The target was a bacterial pentapeptide repeat-containing protein.

Target sequence: MLWGFLGLAMMVPGLLNAADPDDYLKLKETGVCRRCNLERVDLQGAQLKGVNLGGANLRNADLTLTNLESANLGGADLRGAKLDRAFMNEAILCNTIMPDGHIEYSGCLLPTLKQLLNAFEQR

Starting binder sequence: NSEDEEGIQEVEVTSDPFILEKDGDLHEVVFTVNVILDKKAKEVEVELLSIESDNEEIKKGMAKVTEEIIKKPLEKHFFN

This is the structural model for those sequences.
Amino acid sequence: MLWGFLGLAMMVPGLLNAADPDDYLKLKETGVCRRCNLERVDLQGAQLKGVNLGGANLRNADLTLTNLESANLGGADLRGAKLDRAFMNEAILCNTIMPDGHIEYSGCLLPTLKQLLNAFEQR
Amino acid sequence: NSEDEEGIQEVEVTSDPFILEKDGDLHEVVFTVNVILDKKAKEVEVELLSIESDNEEIKKGMAKVTEEIIKKPLEKHFFN
Repeated sequence: MLWGFLGLAMMVPGLLNAADPDDYLKLKETGVCRRCNLERVDLQGAQLKGVNLGGANLRNADLTLTNLESANLGGADLRGAKLDRAFMNEAILCNTIMPDGHIEYSGCLLPTLKQLLNAFEQR
Repeated sequence: NSEDEEGIQEVEVTSDPFILEKDGDLHEVVFTVNVILDKKAKEVEVELLSIESDNEEIKKGMAKVTEEIIKKPLEKHFFN
């Protein structure tokens, strides 16, 4: 018996773009998805606080309204990604290619800032 | 190092090494900064002492931002 849903499955949006479905599930289930292929993934409104996306391919991903607070985006590629109203406070943006193609290094120092704060507050 | 005068603290920090991937290659980066916190004058002084990496683009990019990115958040934390 042939599966009668093949035509409908070909029309379903979402994970059928360039994103790897196993990588999407890994992110969803573990919060760790280093060097994953999440190109064109739809993560609108997702709760990704503190997740590890280091080195991930997020080209053209939809991250609109996504909570990326404290997420690790070090080395990630966000070219063409939508970040409208994403929460990125304390996100690690170290060697991160931003949507417009510039490379952000500011987050490389966030662990160092925490070390300094601890050192000064213990005095 | 340690507090030398009333309200002045000085700390030298070497980052933990971390590895960045750039253009398919892995590059280890370590940086060392010296930071002086003067609570009486409400000032932070930051000096980048070194950046160790075999990638000059990484060194150049980090050298441009390191002092400012450390100074401003510390000023805000302690004085704002």

All structures and outcomes here were computed predictions, and none was tested experimentally.

The p.Glu3Ala + p.Met62Gln + p.Leu74Tyr variant was predicted to bind less strongly than the parent, which was the starting design. In the binder's second helix, Met62 had rested against the target's Cys108 and Leu74 against its Leu117, while Glu3, in the first helix, had no lasting contact. The variant could not be placed reliably on the target. A polar glutamine or bulky tyrosine may have suited those nonpolar contacts poorly.

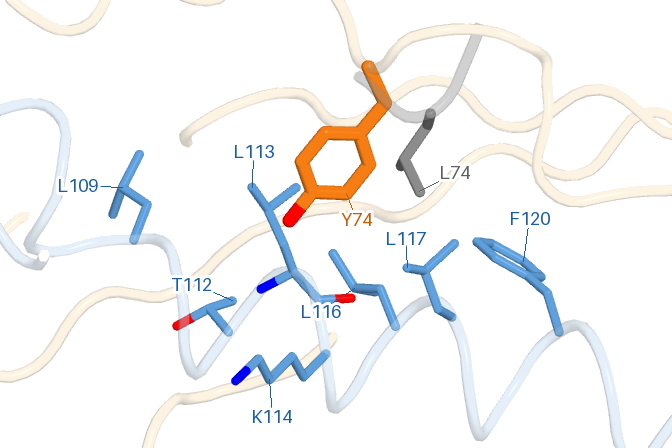
Close-up of p.Leu74Tyr overlaid on the parent's pose near the target's Leu113, Leu116 and Leu117, with the old side chain gray, the new one orange and target residues blue. These views use one predicted model apiece and draw its polar contacts as dashes; the discussion ignores those that don't recur across predictions.

When p.Lys22His + p.Phe78Arg was adopted, the modelled hold on the target was weaker. The binder's loop residue Lys22 had only grazed the target's Asn95, but Phe78, in the second helix, had covered the target's Leu117 and Phe120. No dependable binding arrangement emerged. Putting a charge against that hydrophobic pair was the likelier problem, although it was not tested alone.

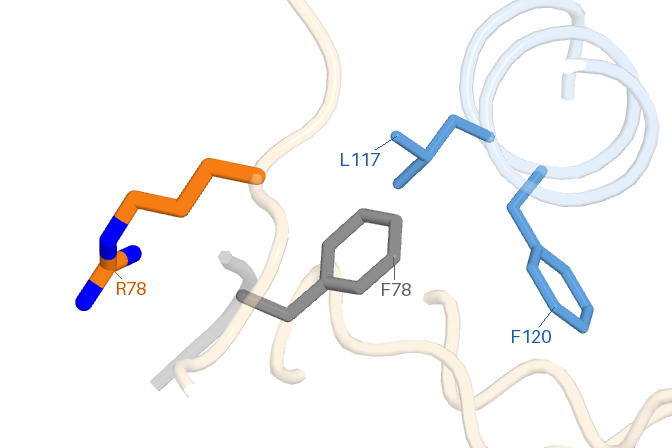
Close-up of p.Phe78Arg overlaid on the parent's pose, with the target's Leu117 and Phe120.

Following p.Glu3Lys + p.Phe31Val + p.Leu74Ser, the binder was predicted to bind more weakly, and its position became uncertain. Phe31, on its third strand, had lain against the target's Leu109 and Thr112. Shrinking it while replacing Leu74 with a small polar serine probably removed too much nonpolar surface at once. The charge reversal at binder position 3 lay outside the interface.

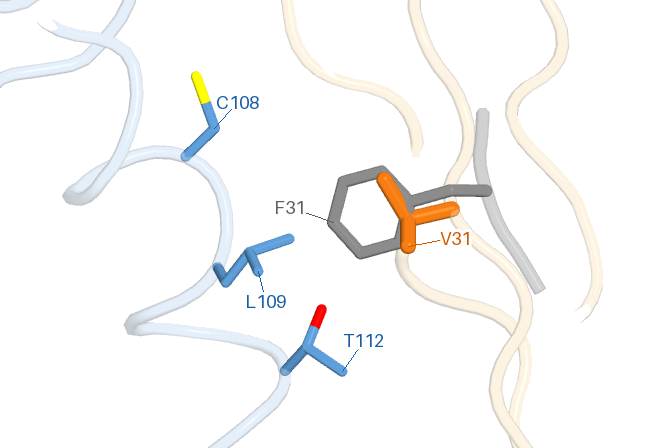
Close-up of p.Phe31Val overlaid on the parent's pose, with the target's Cys108, Leu109 and Thr112.

When p.Val35Ile + p.Ile58Leu was applied, predicted binding went down. The binder's Val35, on the third strand, had nestled against the target's Leu116 and Phe120, and Ile58, in the second helix, had just brushed the target's Tyr105. Both substitutions were conservative, yet the variant had no well-defined placement. Position 35 may have lacked room for another carbon, but the contacts did not settle this.

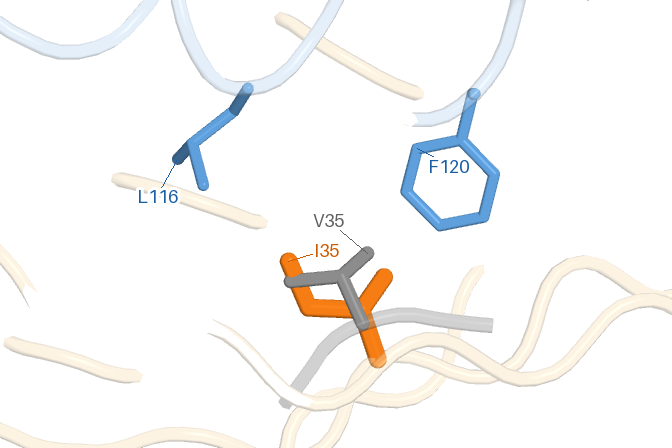
Close-up of p.Val35Ile, with the target's Leu116 and Phe120.

With p.Gln9Trp + p.Glu21Ser, the computed hold loosened and the docking became unreliable. Gln9, on the binder's first strand, had lain against the target's Phe120 and hydrogen-bonded to its backbone. Glu21, on the second strand, had formed a salt bridge with the target's Arg35 and a backbone hydrogen bond to its Asn95. Serine could not supply the charge, and tryptophan was unlikely to reproduce glutamine's bonding geometry, so either might have mattered.

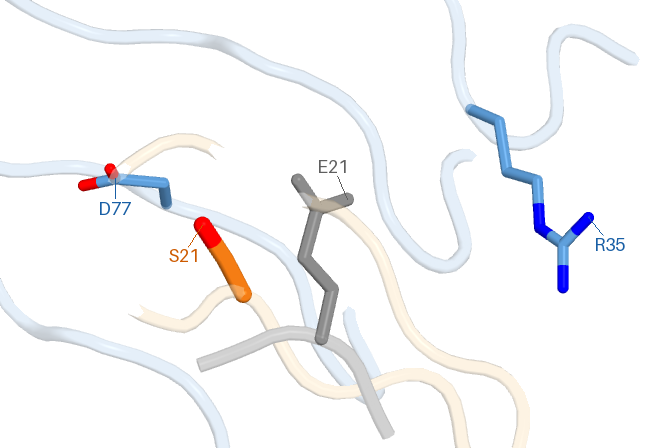
Close-up of p.Glu21Ser, with the target's Arg35 and Asp77.

The p.Ser2Trp + p.Thr66Met variant seemed, in the prediction, to bind about as strongly as the parent. Binder position 2 stayed off the interface, and Met66, in the second helix, met the target's Leu109 just as threonine had. Elsewhere, the binder's Phe78 gained contact with the target's Glu121, while its Phe18 left the target's Cys94. The longer side chain found no new partner, and the parent was kept.

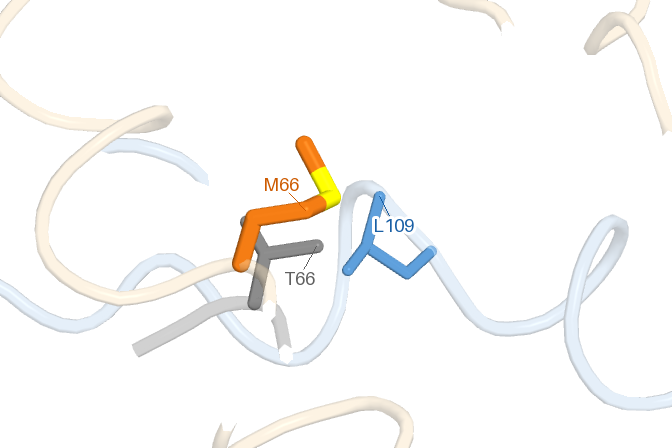
Close-up of p.Thr66Met, with the target's Leu109.

Once p.Glu3Asp + p.Val33Ala + p.Phe78His was introduced, the target was expected to be held more weakly. Neither Glu3 nor the third-strand Val33 had consistently touched the target, and the variant's own contacts were too uncertain to read. Histidine kept a ring at binder position 78, but a more polar one, which plausibly suited the target's Leu117 and Phe120 poorly. Trimming Val33 could also have disturbed the binder's own packing.

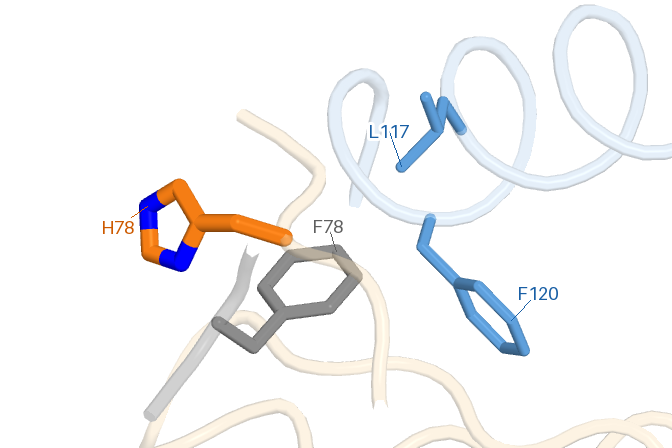
Close-up of p.Phe78His overlaid on the parent's pose, with the target's Leu117 and Phe120.

Following p.Gln9Tyr + p.His77Ile, predicted binding was weaker, with no trustworthy model of the complex. His77, in the binder's second helix, had touched the target's Leu117 and hydrogen-bonded to its Glu121, a bond isoleucine's side chain could not make. An aromatic ring also replaced the glutamine amide beside the target's Phe120. Polar groups apparently had a use at this edge of the hydrophobic surface.

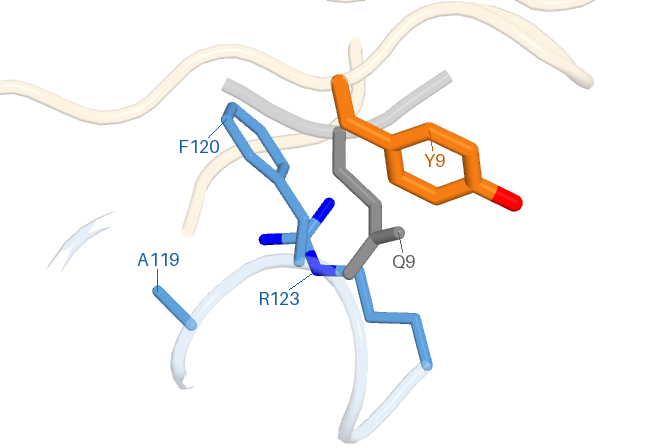
Close-up of p.Gln9Tyr, with the target's Ala119, Phe120 and Arg123.

When p.Ser2Asp + p.Val11Ile was applied, computed binding stayed about flat. Asp2 remained clear of the target. On the binder's first strand, Val11 had touched the target's Leu116, Ala119 and Phe120, and the larger isoleucine kept Ala119 and Phe120 but lost Leu116. The binder's Phe78 again picked up the target's Glu121. Extra bulk brought no evident benefit, and the parent stayed.

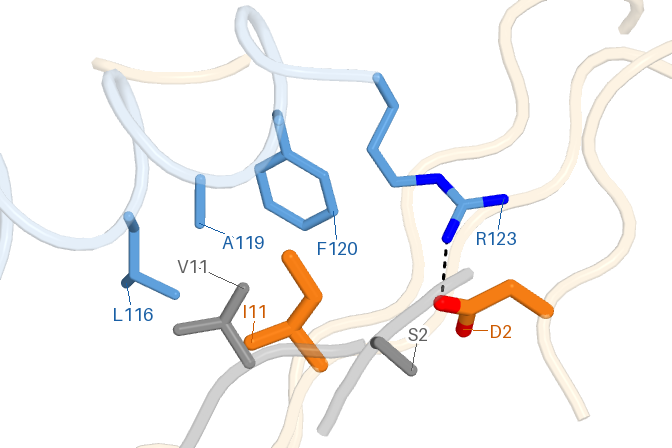
Close-up of p.Ser2Asp + p.Val11Ile, with the target's Leu116, Ala119, Phe120 and Arg123.

With p.Val35Leu + p.Leu74Arg, the predicted grip slackened, and the binder found no convincing position. Arginine brought a charge to the site facing the target's Leu117, while leucine enlarged the side chain facing its Leu116 and Phe120 and removed valine's strand-friendly beta branching. Either could have disrupted the close hydrophobic fit.

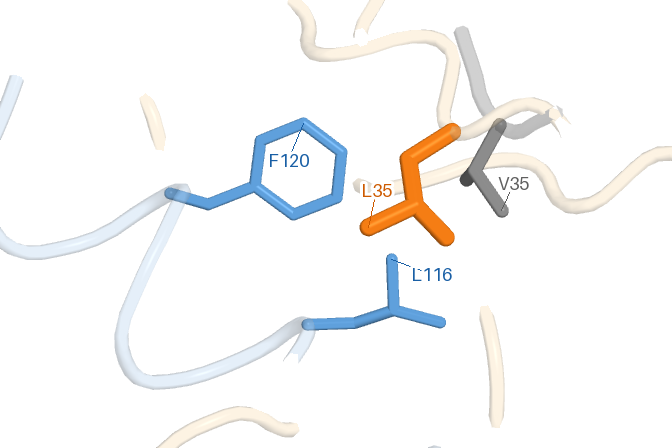
Close-up of p.Val35Leu overlaid on the parent's pose, with the target's Leu116 and Phe120.

The p.Val11Ala + p.Phe31Ile variant was predicted to bind more strongly than the parent, and it became the new parent. Ala11 retained only the target's Phe120, and Ile31 only its Leu109. Meanwhile, the binder's Val13 reached the target's Thr112 and Leu74 reached its Leu113, although Ile70 lost Leu113 and Phe78 lost Leu117. Smaller side chains may have let the target's helix settle differently against the binder's sheet, but the contacts did not clearly explain the gain. The earlier valine at position 31 had come with p.Leu74Ser, so it was no clean comparison.

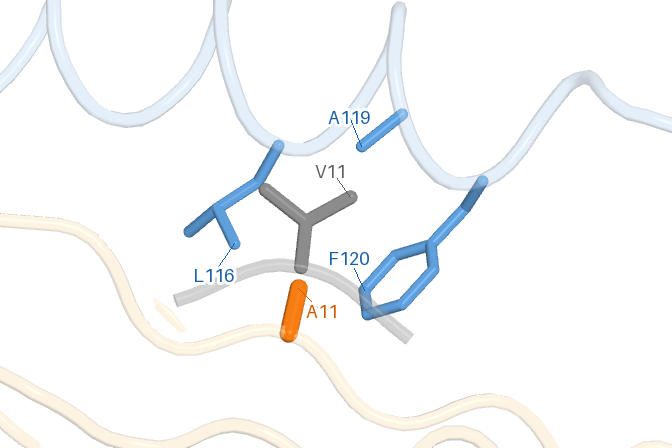
Close-up of p.Val11Ala, with the target's Leu116, Ala119 and Phe120.

When p.Leu20Glu + p.Glu21Asp + p.Pro73Ala was adopted, the target was predicted to be held far more tightly, and all three substitutions were carried forward. Leu20, on the binder's second strand, had leaned on the target's Cys94 and Asn95. Glu20 instead formed a salt bridge with the target's Arg34 and took over the backbone hydrogen bond to Asn95 from position 21, where aspartate now only skimmed the target's Gly75 and Asn95. Ala73 kept proline's contact with the target's Leu113 and may have steadied the binder's second helix.

On the first strand, the binder's Thr14 gained a backbone hydrogen bond to the target's Gln115, and Ser15 hydrogen-bonded to its Thr112. The binder's Val13 lost that threonine, and Phe18 left the target's Cys94 and Cys108. This suggested that the second strand had shifted, pairing an acid with the target's basic loop, though no single substitution could be credited.

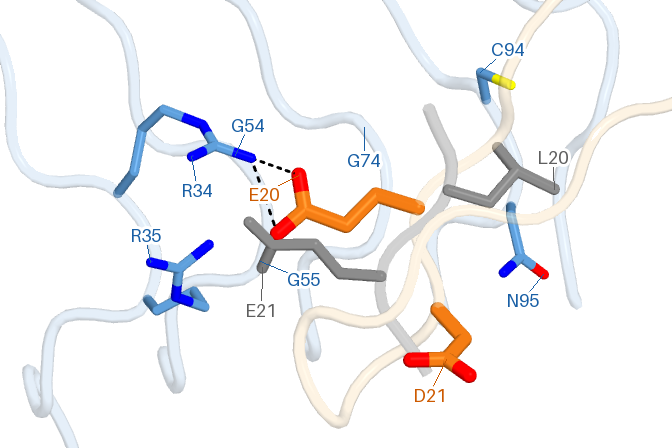
Close-up of p.Leu20Glu + p.Glu21Asp, with the target's Arg34, Arg35, Cys94 and Asn95.

Following p.Ile19Thr + p.Ile69Arg, modelled binding was much weaker. In the parent, the second-strand Ile19 had spanned the target's Cys94, Asn95 and Cys108, whereas threonine reached only Cys94. Ile69, in the second helix, had touched the target's Ser106 and Leu109, and arginine kept only Ser106. The binder's Met62 also lost Leu109, while Phe78 gained the target's Glu121. Both polar replacements probably weakened the nonpolar cover around the start of the target's helix.

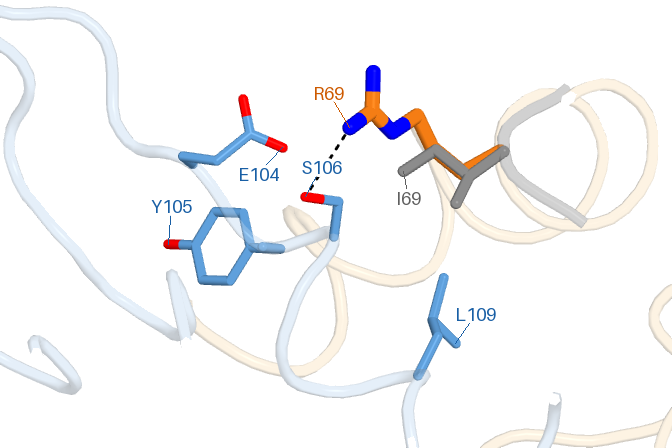
Close-up of p.Ile69Arg, with the target's Glu104, Tyr105, Ser106 and Leu109.

When p.Met62Ile + p.Val65Ile was applied, predicted binding went up, and this variant became the parent. Both positions lay in the binder's second helix. Ile62 kept methionine's contacts with the target's Tyr105 and Cys108 but gave up Leu109. Ile65 extended beyond Tyr105, valine's only partner, to the target's Ser106 and Leu109. The pair seemed to fill this patch better while keeping it hydrophobic, unlike the earlier glutamine at position 62.

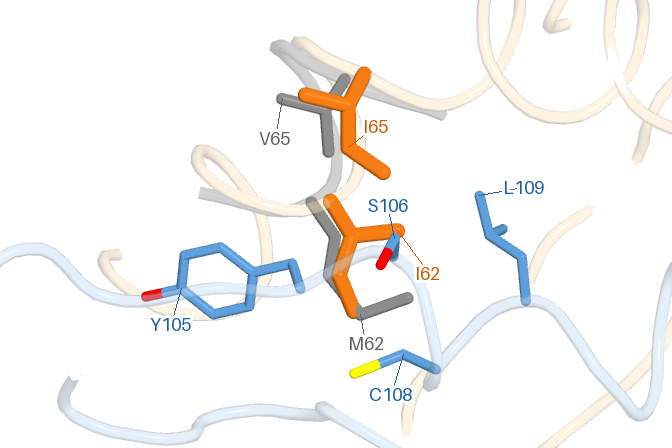
Close-up of p.Met62Ile + p.Val65Ile, with the target's Tyr105, Ser106, Cys108 and Leu109.

With p.Lys22His + p.Ile58Val + p.Leu74Phe, the computed hold loosened sharply. His22 pressed against the target's Gly75 and Ile97, which lysine had hardly reached, and hydrogen-bonded to the backbone of its Asn95. Val58 touched the target's Tyr105 instead of Asn95. Phe74 kept the target's Leu117 and traded Leu113 for Leu116 and Phe120. However, the binder's Thr14 lost its bond to the target's Gln115, and Ile70 lost Leu113. The new rings may have made local contacts at the expense of the overall fit.

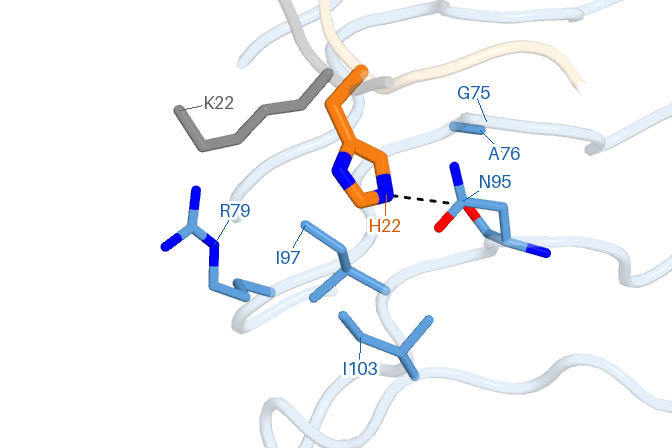
Close-up of p.Lys22His, with the target's Gly75, Asn95 and Ile97.

The p.Lys22Tyr + p.Ile31His variant was predicted to bind far less strongly than the parent. Tyr22 lay against the target's Ile97. His31 hydrogen-bonded to the target's Thr112, where isoleucine had been only lightly touching Leu109 and Thr112, and the binder's Val33 lost the target's Leu116. The new bond may not have repaid the cost of a polar ring in nonpolar surroundings. Every variant with a ring at position 22 had also fared worse, so blame remained uncertain.

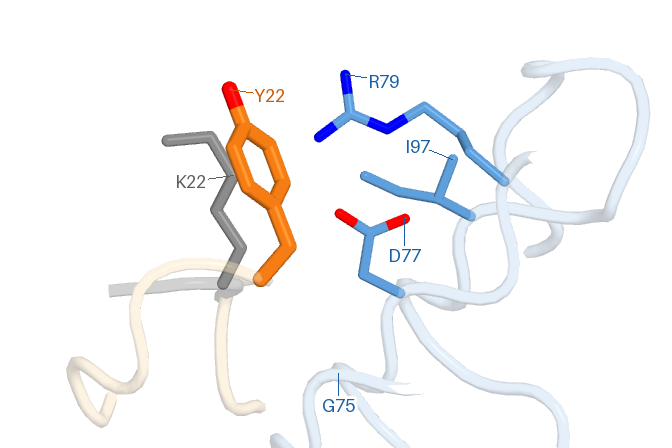
Close-up of p.Lys22Tyr, with the target's Gly75, Asp77, Arg79 and Ile97.

Once p.Glu20Leu + p.Ile58Val was introduced, the target was expected to be held much more weakly. Glu20 had by then been bridging the target's Arg34 and Arg35 and bonding to its Asn95 through the backbone. Leu20 returned to the target's Cys94 and Asn95, and Val58 lost consistent contact altogether. The binder's Asp21 took up Arg35 and the Asn95 bond, and Phe18 regained the target's Cys108, but Ile19 lost Cys94 and Asn95, and Ser15 lost its bond to the target's Thr112. This resembled the starting arrangement and pointed to Glu20 as an anchor, although p.Ile58Val might also have contributed.

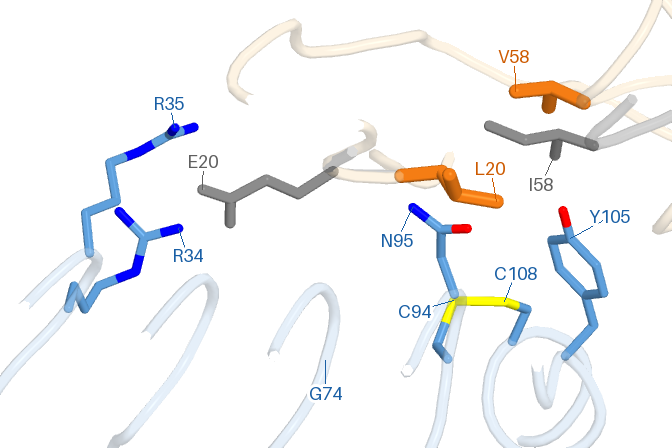
Close-up of p.Glu20Leu + p.Ile58Val, with the target's Arg34, Arg35, Cys94, Asn95 and Tyr105.

The best design overall carried p.Val11Ala + p.Leu20Glu + p.Glu21Asp + p.Phe31Ile + p.Met62Ile + p.Val65Ile + p.Pro73Ala. It was predicted to bind far better than the starting design, with a confidently modelled interface.

Final binder sequence: NSEDEEGIQEAEVTSDPFIEDKDGDLHEVVITVNVILDKKAKEVEVELLSIESDNEEIKKGIAKITEEIIKKALEKHFFN

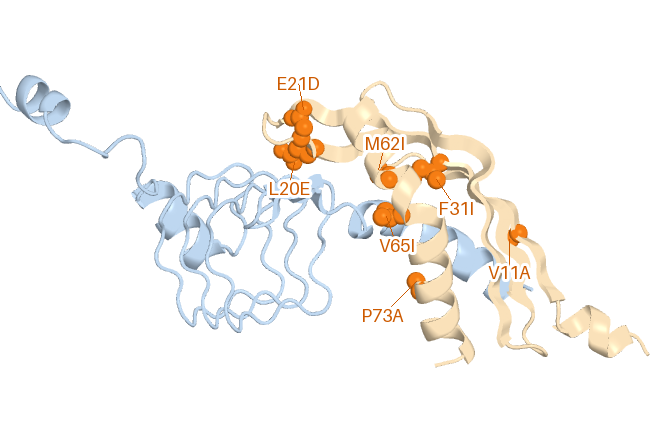
The whole final complex, with the target pale blue, the binder pale orange and the side chains that differ from the start as orange spheres.

The predictions favored a binder that covered the hydrophobic face of the target's helix with well-fitted nonpolar side chains. The binder's Ile19, Ile62, Ile65 and Ile69 covered the region around the target's Cys94, Tyr105, Cys108 and Leu109. Further along, its Val35, Leu37, Ile70, Leu74 and Phe78 met the target's Leu113, Leu116, Leu117 and Phe120. Modest size was favored in places, with alanine at binder positions 11 and 73 and isoleucine at 31.

Around that core, the predictions favored specific polar partners: an acid at binder position 20 for the target's Arg34 and Arg35, backbone bonds from positions 20 and 14 to its Asn95 and Gln115, and hydrogen bonds from Ser15, Gln9 and His77 to its Thr112, Phe120 backbone and Glu121, respectively.

They disfavored polar or charged replacements at binder positions 19, 31, 62, 69, 74 and 78, rings at 9, 22 and 74, larger side chains at 35, and replacing Ile58. Since substitutions always came in groups, each of these preferences remained an inference.